# Antibody substitutions against an HPt domain-containing protein

The target is an HPt domain-containing protein from Gammaproteobacteria.

Target sequence: MSENNVLSATTFISKRLEMKDRDGINWLIDLFINELPNYQTDLQQALTAGDGEALFLAAHKFKGSCSNLGAVSMVALCKRLEVLGRASDLEPAAIVMKNELLKEITLLKEALEQEKQQELI

Starting antibody Fv, numbered sequentially along each chain: VH: EVQLVQSGAEVKKPGESLKISCKGSGYTSTRYLIGWVRQMPGKGLEWMGIIYPGFSSKRYSPSFQGQVTISADKSITTAYLQWSSLKASDTAMYYCARADDGILLIFDYWGQGTLVTVSS VL: DIVMTQTPLSSPVTLGQPASISCRSSQSVKGLNGDTSLSWLQQRPGQPPRLLIYKASNRASGVPDRFSGSGAGTDFTLKISRVEAEDVGVYYCMQNFPTTVTFGGGTKVEIK

Structure prediction before any mutation:
Amino acid sequence: MSENNVLSATTFISKRLEMKDRDGINWLIDLFINELPNYQTDLQQALTAGDGEALFLAAHKFKGSCSNLGAVSMVALCKRLEVLGRASDLEPAAIVMKNELLKEITLLKEALEQEKQQELI
Amino acid sequence: EVQLVQSGAEVKKPGESLKISCKGSGYTSTRYLIGWVRQMPGKGLEWMGIIYPGFSSKRYSPSFQGQVTISADKSITTAYLQWSSLKASDTAMYYCARADDGILLIFDYWGQGTLVTVSS
Amino acid sequence: DIVMTQTPLSSPVTLGQPASISCRSSQSVKGLNGDTSLSWLQQRPGQPPRLLIYKASNRASGVPDRFSGSGAGTDFTLKISRVEAEDVGVYYCMQNFPTTVTFGGGTKVEIK
């Protein structure tokens, strides 16, 4: 039940049925975890530059990758950053990033590491 | 400007080893993946595998697992494709391509190709 | 495991006339984010492949608006509204979901 707030269990059930390859699923998870610092940096650089369009584009890209993995909580955060970026509401965006982004990244990493431990169906 | 420049054409005999290269420029190497694609003479495209040089993470197509080795040197933005023992059936054009989305592998830039000819 | 089937194998076309290329996947290539992991590549004679369309319908940078992609689920189409001489070549559909890449067999567009 708590994984519905961070990571969709339905997504990984589908991926496990589709891939039938634990090494492939673990590779996908590792690739995403290794990309997280780049997504974080791109968001922060946009904010530091005062560039609302860059913030939107960075959030949009991050959202796409999160959606593909069923990272539903992070998708919701990315949607908020998209809206704020398109409106150039950079002070509210900075607050969201300061108060929520690192926490959500930590929870997502933990959920993905647990997912790597799952048995192949 | 993003460029992928591959090493030159190779003429080899069966049983010889070979390592070809794909050098990238105009982008940050640790943020992109490099895939390898084979095109046999007169045929279509076949994905061989992909590497994320930033973490030396790689994945092969099932058809090529155990047949080739994919590697990279992130310090010089270069990916490699290697055979320990070439066969005549390895005669083909080999392309590298860059993926700019780690999850959605969209190959946005392609190398010029390396022709490998393996014959007695 | 996903098989990509392209039709026709060859599409001879008169200059200035439209061309339509079909691609069918053996299973859905739609991700949970709603994006479709389907690209179209162009390979002109003697050249490497070039990205034309990504995510089923998005034109890559520098691709003329006479190229358009459509489709969802398992059925996809590349259209060239007015074929020009420079459009001669082989066109491939490509899927990359979830972690493997497969190509269609290719469709040769040529001027008759």

All structures and binding outcomes here are computed predictions, and none has been measured.

## 1. Heavy Ser57 to Asp

Heavy Ser57, in CDR-H2, grazes target Trp27. Should we worry that Asp here might spoil binding?

Result: Yes, binding is predicted to worsen, and the starting design remains the parent sequence. The mutant cannot be placed reliably on the target, so its contacts are unknown. Repulsion from nearby target Asp30 is one possible cause.

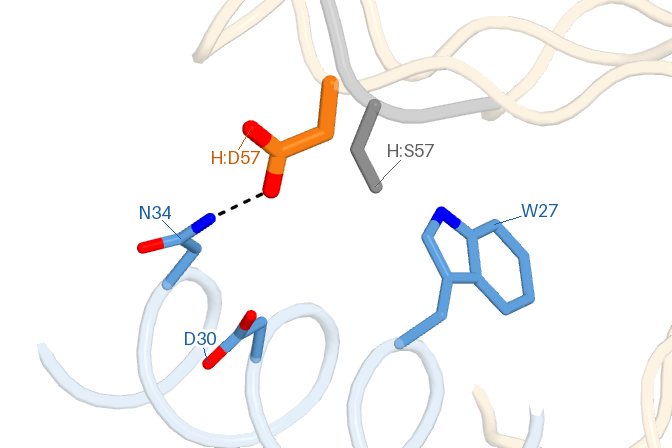
Heavy Ser57 to Asp, with the old side chain gray, the new one orange, and target Trp27, Asp30 and Asn34 blue. In every panel, a dashed line is a polar contact in that particular model; the discussion ignores those that don't recur across predictions.

## 2. Heavy Ile103 to Pro and light Thr99 to Ile

Heavy Ile103, in CDR-H3, rests against target Asn68. Light Thr99, in CDR-L3, meets target Met19, Trp27 and Leu28. Do these substitutions hurt or help?

Result: They hurt predicted binding and are dropped. No dependable pose emerges. Proline restricts the backbone and could distort CDR-H3, but this mutant cannot separate the two effects.

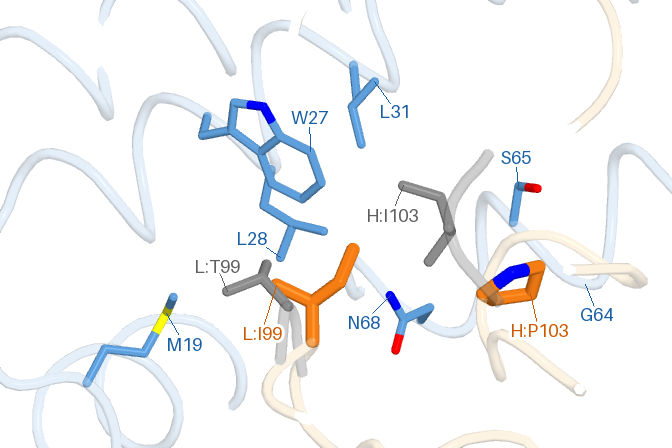
Heavy Ile103 to Pro and light Thr99 to Ile, with target Met19, Trp27, Leu28 and Asn68.

## 3. Heavy Leu33 to Val

Heavy Leu33, in CDR-H1, lies against target Trp27 and Leu31. Would Val make the binder better?

Result: Probably not; predicted binding is far worse, so Leu stays. The model settles on no trustworthy pose. Valine is also hydrophobic, but it is shorter and branches closer to the backbone, which may upset the local fit.

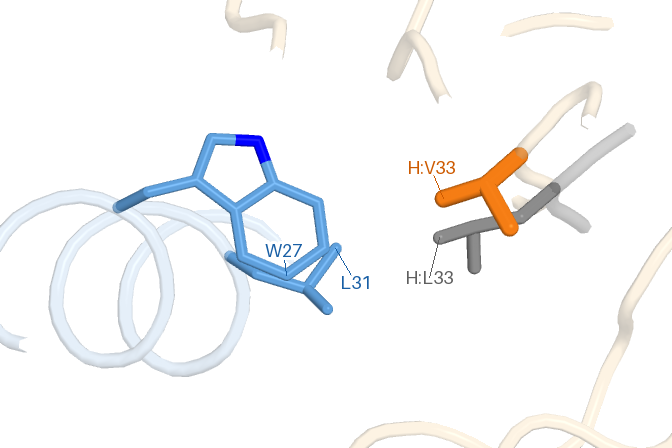
Heavy Leu33 to Val, beside target Trp27 and Leu31.

## 4. Heavy Leu105 to Trp

Heavy Leu105, in CDR-H3, has no consistent contact with the target. How does Trp rate: helpful, harmful or neutral?

Result: Neutral in the prediction, so the parent sequence stands. Trp105 reaches target Trp27, and heavy Asp100 and Asp101 form salt bridges with target Lys61. However, Asp101 also approaches the like charge of target Glu35, and heavy Leu33 leaves target Trp27 and Leu31. The gains and losses may cancel.

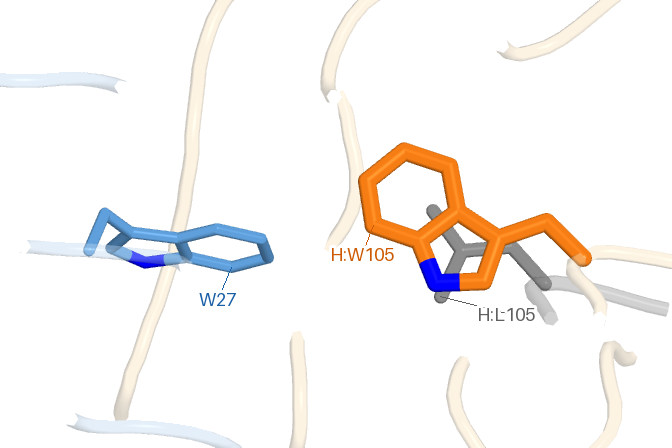
Heavy Leu105 to Trp, beside target Trp27.

## 5. Heavy Lys58 to Thr and light Lys30 to Leu

Heavy Lys58, in CDR-H2, only brushes target Trp27, while light Lys30, in CDR-L1, has no stable target partner. What is the consequence of replacing both?

Result: Enhanced binding is predicted, and this mutant becomes the parent sequence. Thr58 still only brushes Trp27 and Leu30 finds no regular partner, so the contacts do not explain the gain. Neither substitution can be credited alone.

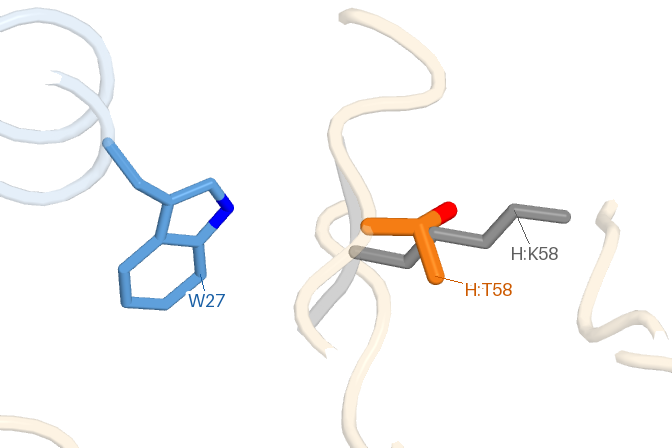
Heavy Lys58 to Thr, beside target Trp27.

## 6. Heavy Gly102 to Ile

Heavy Gly102, in CDR-H3, makes marginal contact with target Tyr39, Lys61 and Ser65. Should we worry that Ile might spoil binding?

Result: No, it is predicted to enhance it, and Ile102 joins the parent sequence. It nestles against target Phe32 and Glu35. Heavy Arg31 and Phe55 also gain contact with Glu35, including a salt bridge from the arginine, while heavy Leu33 loses target Trp27. Isoleucine probably fills a partly nonpolar space that glycine leaves empty.

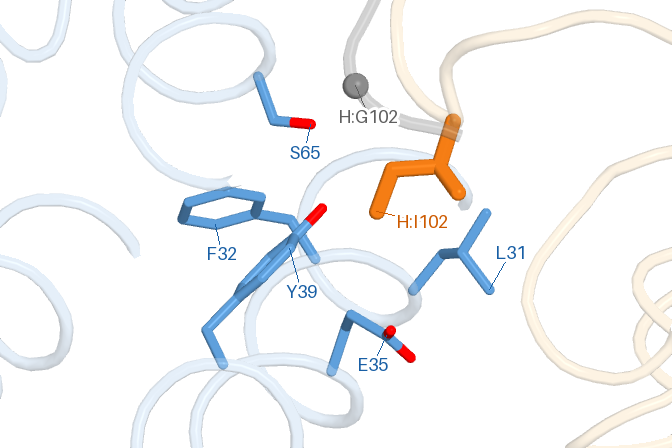
Heavy Gly102 to Ile, with the old binder laid onto the new pose near target Phe32, Glu35, Tyr39 and Ser65.

## 7. Heavy Tyr32 to Arg and heavy Asp101 to Glu

Heavy Tyr32, in CDR-H1, skims target Lys61. Heavy Asp101, in CDR-H3, hydrogen-bonds to target Ser65 and Asn68. Would these substitutions improve the binder?

Result: Probably not; predicted binding looks about the same, and neither is kept. Arg32 holds no lasting contact, Glu101 only grazes Asn68, and heavy Arg31 loses its packing against target Glu35. The Asp101 hydrogen bonds may be dispensable here, unless the two substitutions offset each other.

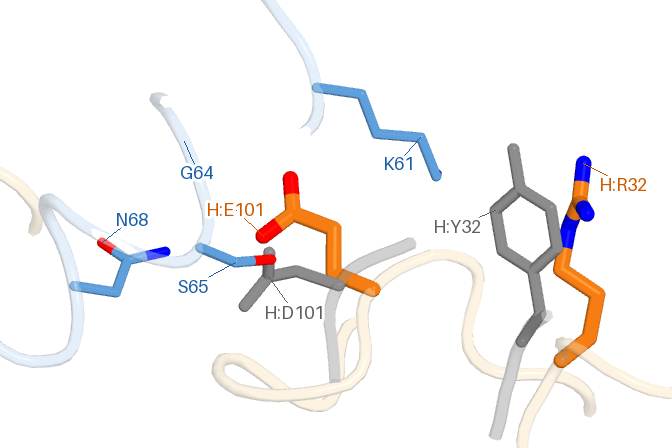
Heavy Tyr32 to Arg and Asp101 to Glu, with target Lys61, Gly64, Ser65 and Asn68.

## 8. Heavy Arg31 to Ser and heavy Leu104 to Ser

Heavy Arg31, in CDR-H1, lies along target Glu35 and Asn38 and forms salt bridges with Glu35 and Asp42. Heavy Leu104, in CDR-H3, contacts target Asn68. Is Ser at both positions helpful, harmful or neutral?

Result: Harmful, by prediction, so both are discarded. Neither serine engages the target consistently. Heavy Ser57 also loses its packing with target Trp27, and heavy Asp101 its hydrogen bond to target Ser65. Lost charge pairing is a plausible cause, but lost leucine packing may matter too.

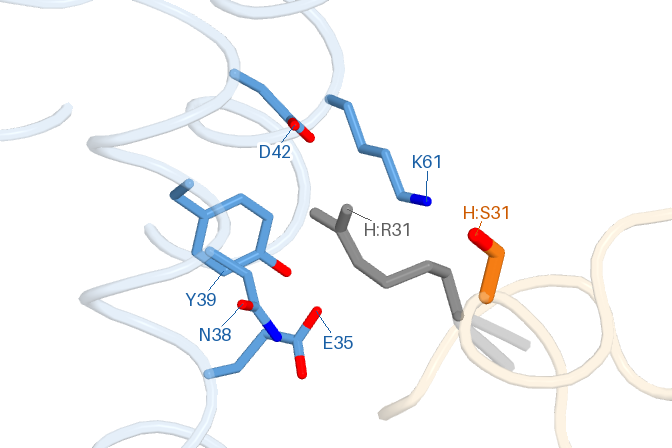
Heavy Arg31 to Ser, with target Glu35, Asn38 and Asp42.

## 9. Light Gln27 to Ile

Light Gln27, in CDR-L1, just reaches target Met19. What does Ile here mean for binding?

Result: Essentially unaltered binding is predicted, and Gln stays. Ile27 touches Met19 just as lightly. Light Phe97 gains a backbone hydrogen bond with target Arg16, while heavy Arg59 loses target Gly24. Light position 27 seems too peripheral for added hydrophobicity to count.

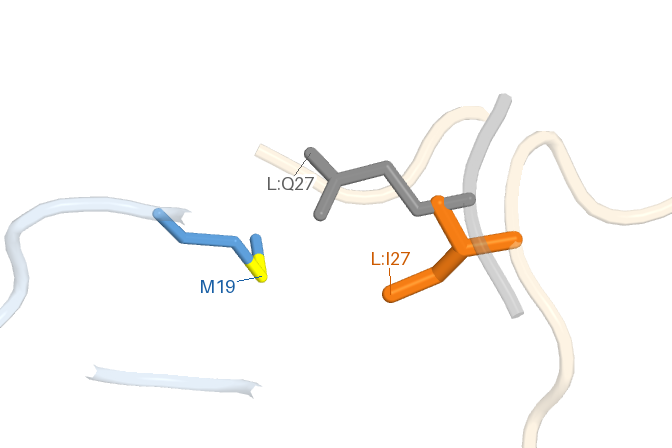
Light Gln27 to Ile, beside target Met19.

## 10. Light Thr99 to Ile

Light Thr99 now sits against target Gly24 and Leu28. Should we worry that Ile on its own might spoil binding?

Result: No, it seems to leave predicted binding alone, and the parent sequence is retained. Ile99 contacts target Trp27 and Leu28. Light Leu30 gains a backbone hydrogen bond with target Lys15, and heavy Arg59 loses target Gly24. Either branched side chain apparently fits. This points toward heavy Pro103 as the problem in mutant 2, although the parent sequence differs.

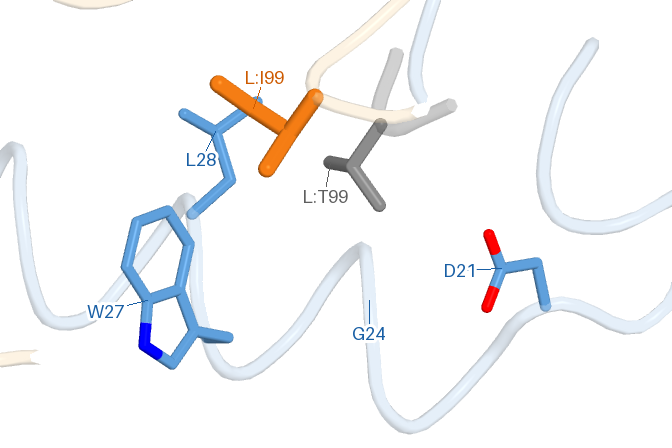
Light Thr99 to Ile, with target Asp21, Gly24, Trp27 and Leu28.

## 11. Heavy Ile102 to Arg

Heavy Ile102 presses against target Phe32 and Glu35. Should we worry that Arg might damage binding?

Result: Yes, binding is predicted to worsen greatly, so Ile stays. Arg102 contacts Glu35 and forms a salt bridge with it, but gives up Phe32. Heavy Arg31 loses its own packing and salt bridge with Glu35, and heavy Phe55 leaves target Leu31. The new arginine appears to displace an existing charge pair while sacrificing hydrophobic contact.

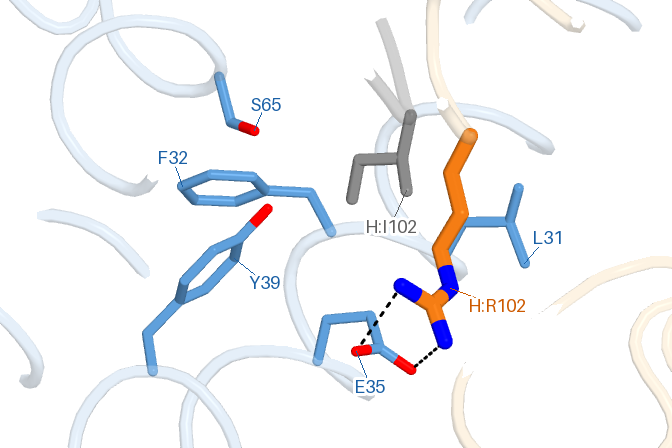
Heavy Ile102 to Arg, with target Leu31, Phe32 and Glu35.

## 12. Heavy Asp101 to Thr

Heavy Asp101 hydrogen-bonds to target Ser65 and Asn68. Does Thr hurt or help?

Result: It hurts predicted binding and is dropped. The pose shifts, bringing Thr101 against target Leu31 and Glu35, heavy Leu33 against target Trp27 and Leu31, and heavy Ile102 against target Lys61. Heavy Arg31 and Phe55 both lose Glu35. Since Glu101 in mutant 7 also lacks the hydrogen bonds yet is tolerated, negative charge may be what helps hold the pose.

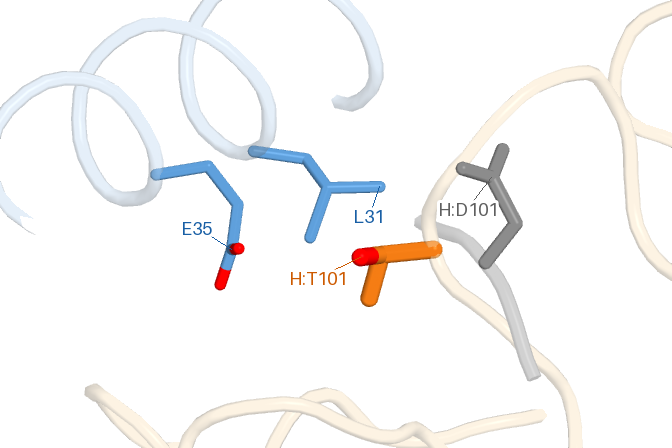
Heavy Asp101 to Thr, with the old binder laid onto the new pose near target Leu31 and Glu35.

## 13. Heavy Arg59 to Gln

Heavy Arg59, in CDR-H2, forms a salt bridge with Asp21 in a target loop and lies against target Gly24 and Trp27. Would Gln make the binder better?

Result: Probably not; it looks far worse in the prediction, and Arg stays. Gln59 keeps only Trp27. Packing also disappears between heavy Arg31 and target Glu35, heavy Ile103 and target Leu28, and heavy Leu104 and target Asn68. Neutral glutamine cannot replace the salt bridge, which probably steadies the wider interface.

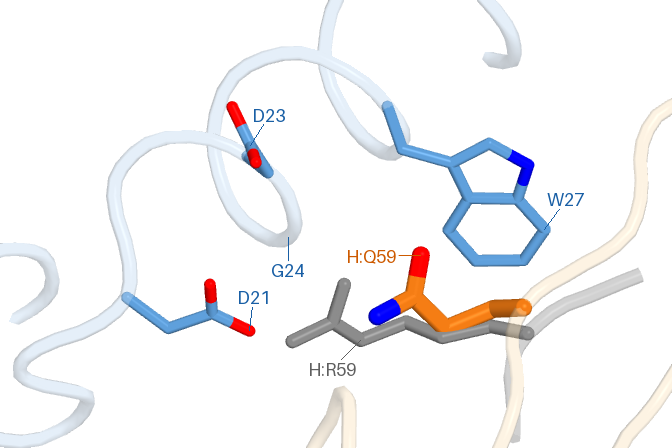
Heavy Arg59 to Gln, with target Asp21, Asp23, Gly24 and Trp27.

## 14. Heavy Leu105 to Trp

Heavy Leu105 still lacks a regular target partner in a parent sequence that now carries heavy Thr58, heavy Ile102 and light Leu30. Is Trp helpful, harmful or neutral here?

Result: Helpful, the model predicts, and Trp105 is carried forward. Its large ring meets target Trp27. Heavy Asp101 gains packing with target Ser65, and light Asn33 with target Asn68. Light Leu32 trades packing against target Thr11 for a backbone hydrogen bond, and heavy Arg59 loses target Gly24.

The same substitution is neutral in mutant 4, where it costs heavy Leu33 its contacts. Here Leu33 has already left Trp27, so the aromatic contact may come at less expense.

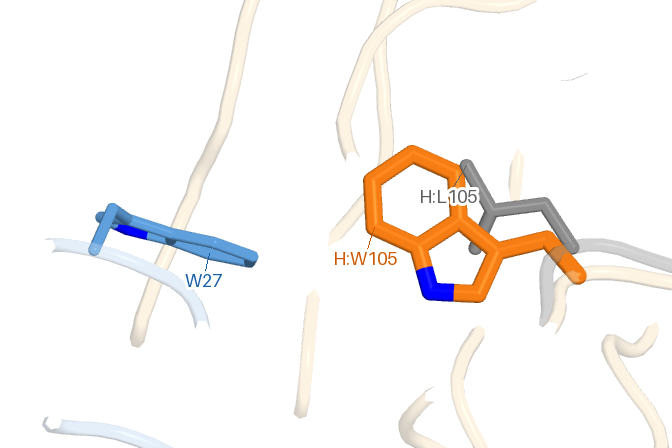
Heavy Leu105 to Trp, next to target Trp27.

## 15. Light Leu32 to Gly and light Phe97 to Met

Light Leu32, in CDR-L1, contacts target Phe12, Lys15 and Leu69 and has a backbone hydrogen bond with target Thr11. Light Phe97, in CDR-L3, covers target Lys15, Glu18 and Met19. What is the consequence of replacing both?

Result: Little change in binding is predicted, and neither substitution is kept. Gly32 only skims target Thr11 and Arg16, Met97 has no persistent contact, and light Asn33 loses target Asn68. The contacts do not explain why these losses cost so little.

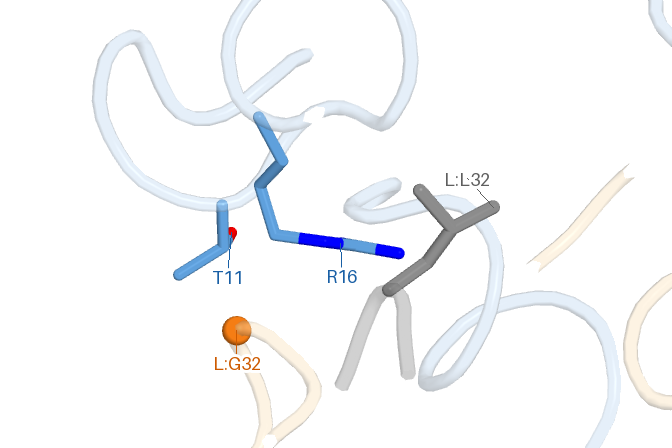
Light Leu32 to Gly, with the old binder laid onto the new pose near target Thr11 and Arg16.

## 16. Light Gly31 to Lys

Light Gly31, in CDR-L1, lightly touches target Thr11 and Lys15. Should we worry that Lys might spoil binding?

Result: Yes, weaker binding is predicted, so Gly stays. Lys31 contacts target Asn68 but lies near positively charged target Arg16, and heavy Arg31 likewise approaches target Lys61. Heavy Ile102 gains target Leu31, while heavy Asp101 loses its hydrogen bonds and packing with target Ser65. Repulsion between like charges probably contributes.

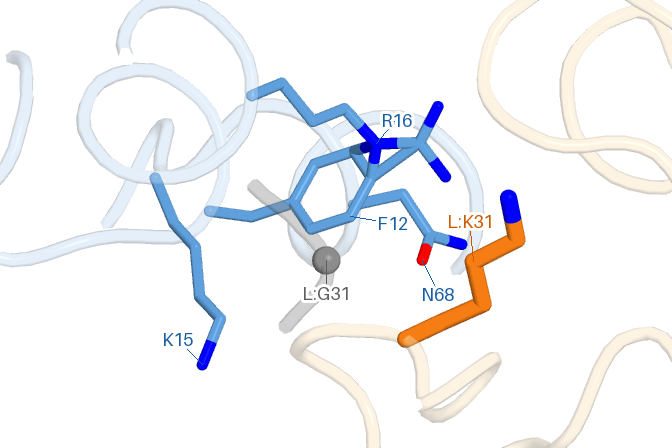
Light Gly31 to Lys, with target Phe12, Lys15, Arg16 and Asn68.

## 17. Heavy Arg59 to Gln and light Ser28 to Met

Heavy Arg59 pairs with target Asp21 and rests on target Trp27. Light Ser28, in CDR-L1, brushes target Glu18. Do these substitutions hurt or help?

Result: They hurt predicted binding, and the parent sequence stands. Gln59 retains Trp27 but loses the salt bridge, and Met28 finds no stable partner. Heavy Ser57 gains a hydrogen bond to Trp27 as heavy Thr58 loses its backbone bond there, and heavy Phe55 leaves target Glu35. Mutant 13 makes the loss of arginine the likely cause.

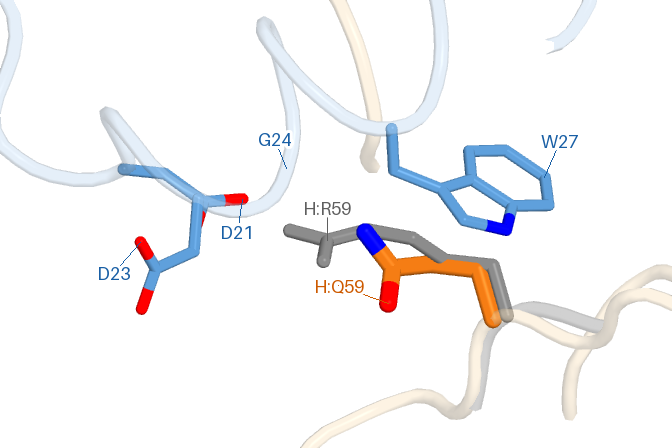
Heavy Arg59 to Gln, near target Asp21, Asp23, Gly24 and Trp27.

## What this target wants from a binder

Mutant 14 ranks highest and is predicted to bind far better than the starting design. It carries heavy Lys58 to Thr, Gly102 to Ile and Leu105 to Trp, together with light Lys30 to Leu.

Final sequence: VH: EVQLVQSGAEVKKPGESLKISCKGSGYTSTRYLIGWVRQMPGKGLEWMGIIYPGFSSTRYSPSFQGQVTISADKSITTAYLQWSSLKASDTAMYYCARADDIILWIFDYWGQGTLVTVSS VL: DIVMTQTPLSSPVTLGQPASISCRSSQSVLGLNGDTSLSWLQQRPGQPPRLLIYKASNRASGVPDRFSGSGAGTDFTLKISRVEAEDVGVYYCMQNFPTTVTFGGGTKVEIK

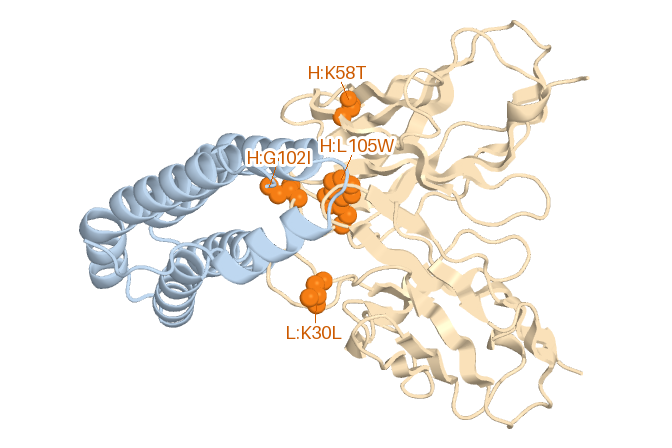
The whole final complex, with the target pale blue, the binder pale orange, and side chains that differ from the start as orange spheres.

The predictions favor a hydrophobic CDR-H3 set against the target's helices. Heavy Ile102 meets target Phe32 and Glu35, heavy Ile103 sits among residues including target Leu28, Phe32 and Leu69, and heavy Trp105 lies against target Trp27, although its benefit depends on the surrounding sequence. In CDR-H2, the rings of heavy Tyr52 and Phe55 cover target Leu31 and Glu35, but neither is varied here.

Around this core, the predictions favor well-placed charges. The clearest is heavy Arg59 opposite target Asp21. Heavy Arg31 opposite target Glu35 and Asp42 probably matters too, as does an acidic residue at heavy 101. Heavy Thr58 and light Leu30 are favored as a pair. The light chain otherwise looks fairly permissive, accepting Ile at 27 or 99, and Gly32 together with Met97.

The predictions argue most strongly against Val at heavy 33, Gln at heavy 59 and Arg at heavy 102. They also disfavor Asp at heavy 57, Thr at heavy 101, Lys at light 31 near target Arg16 and, less certainly, Pro at heavy 103.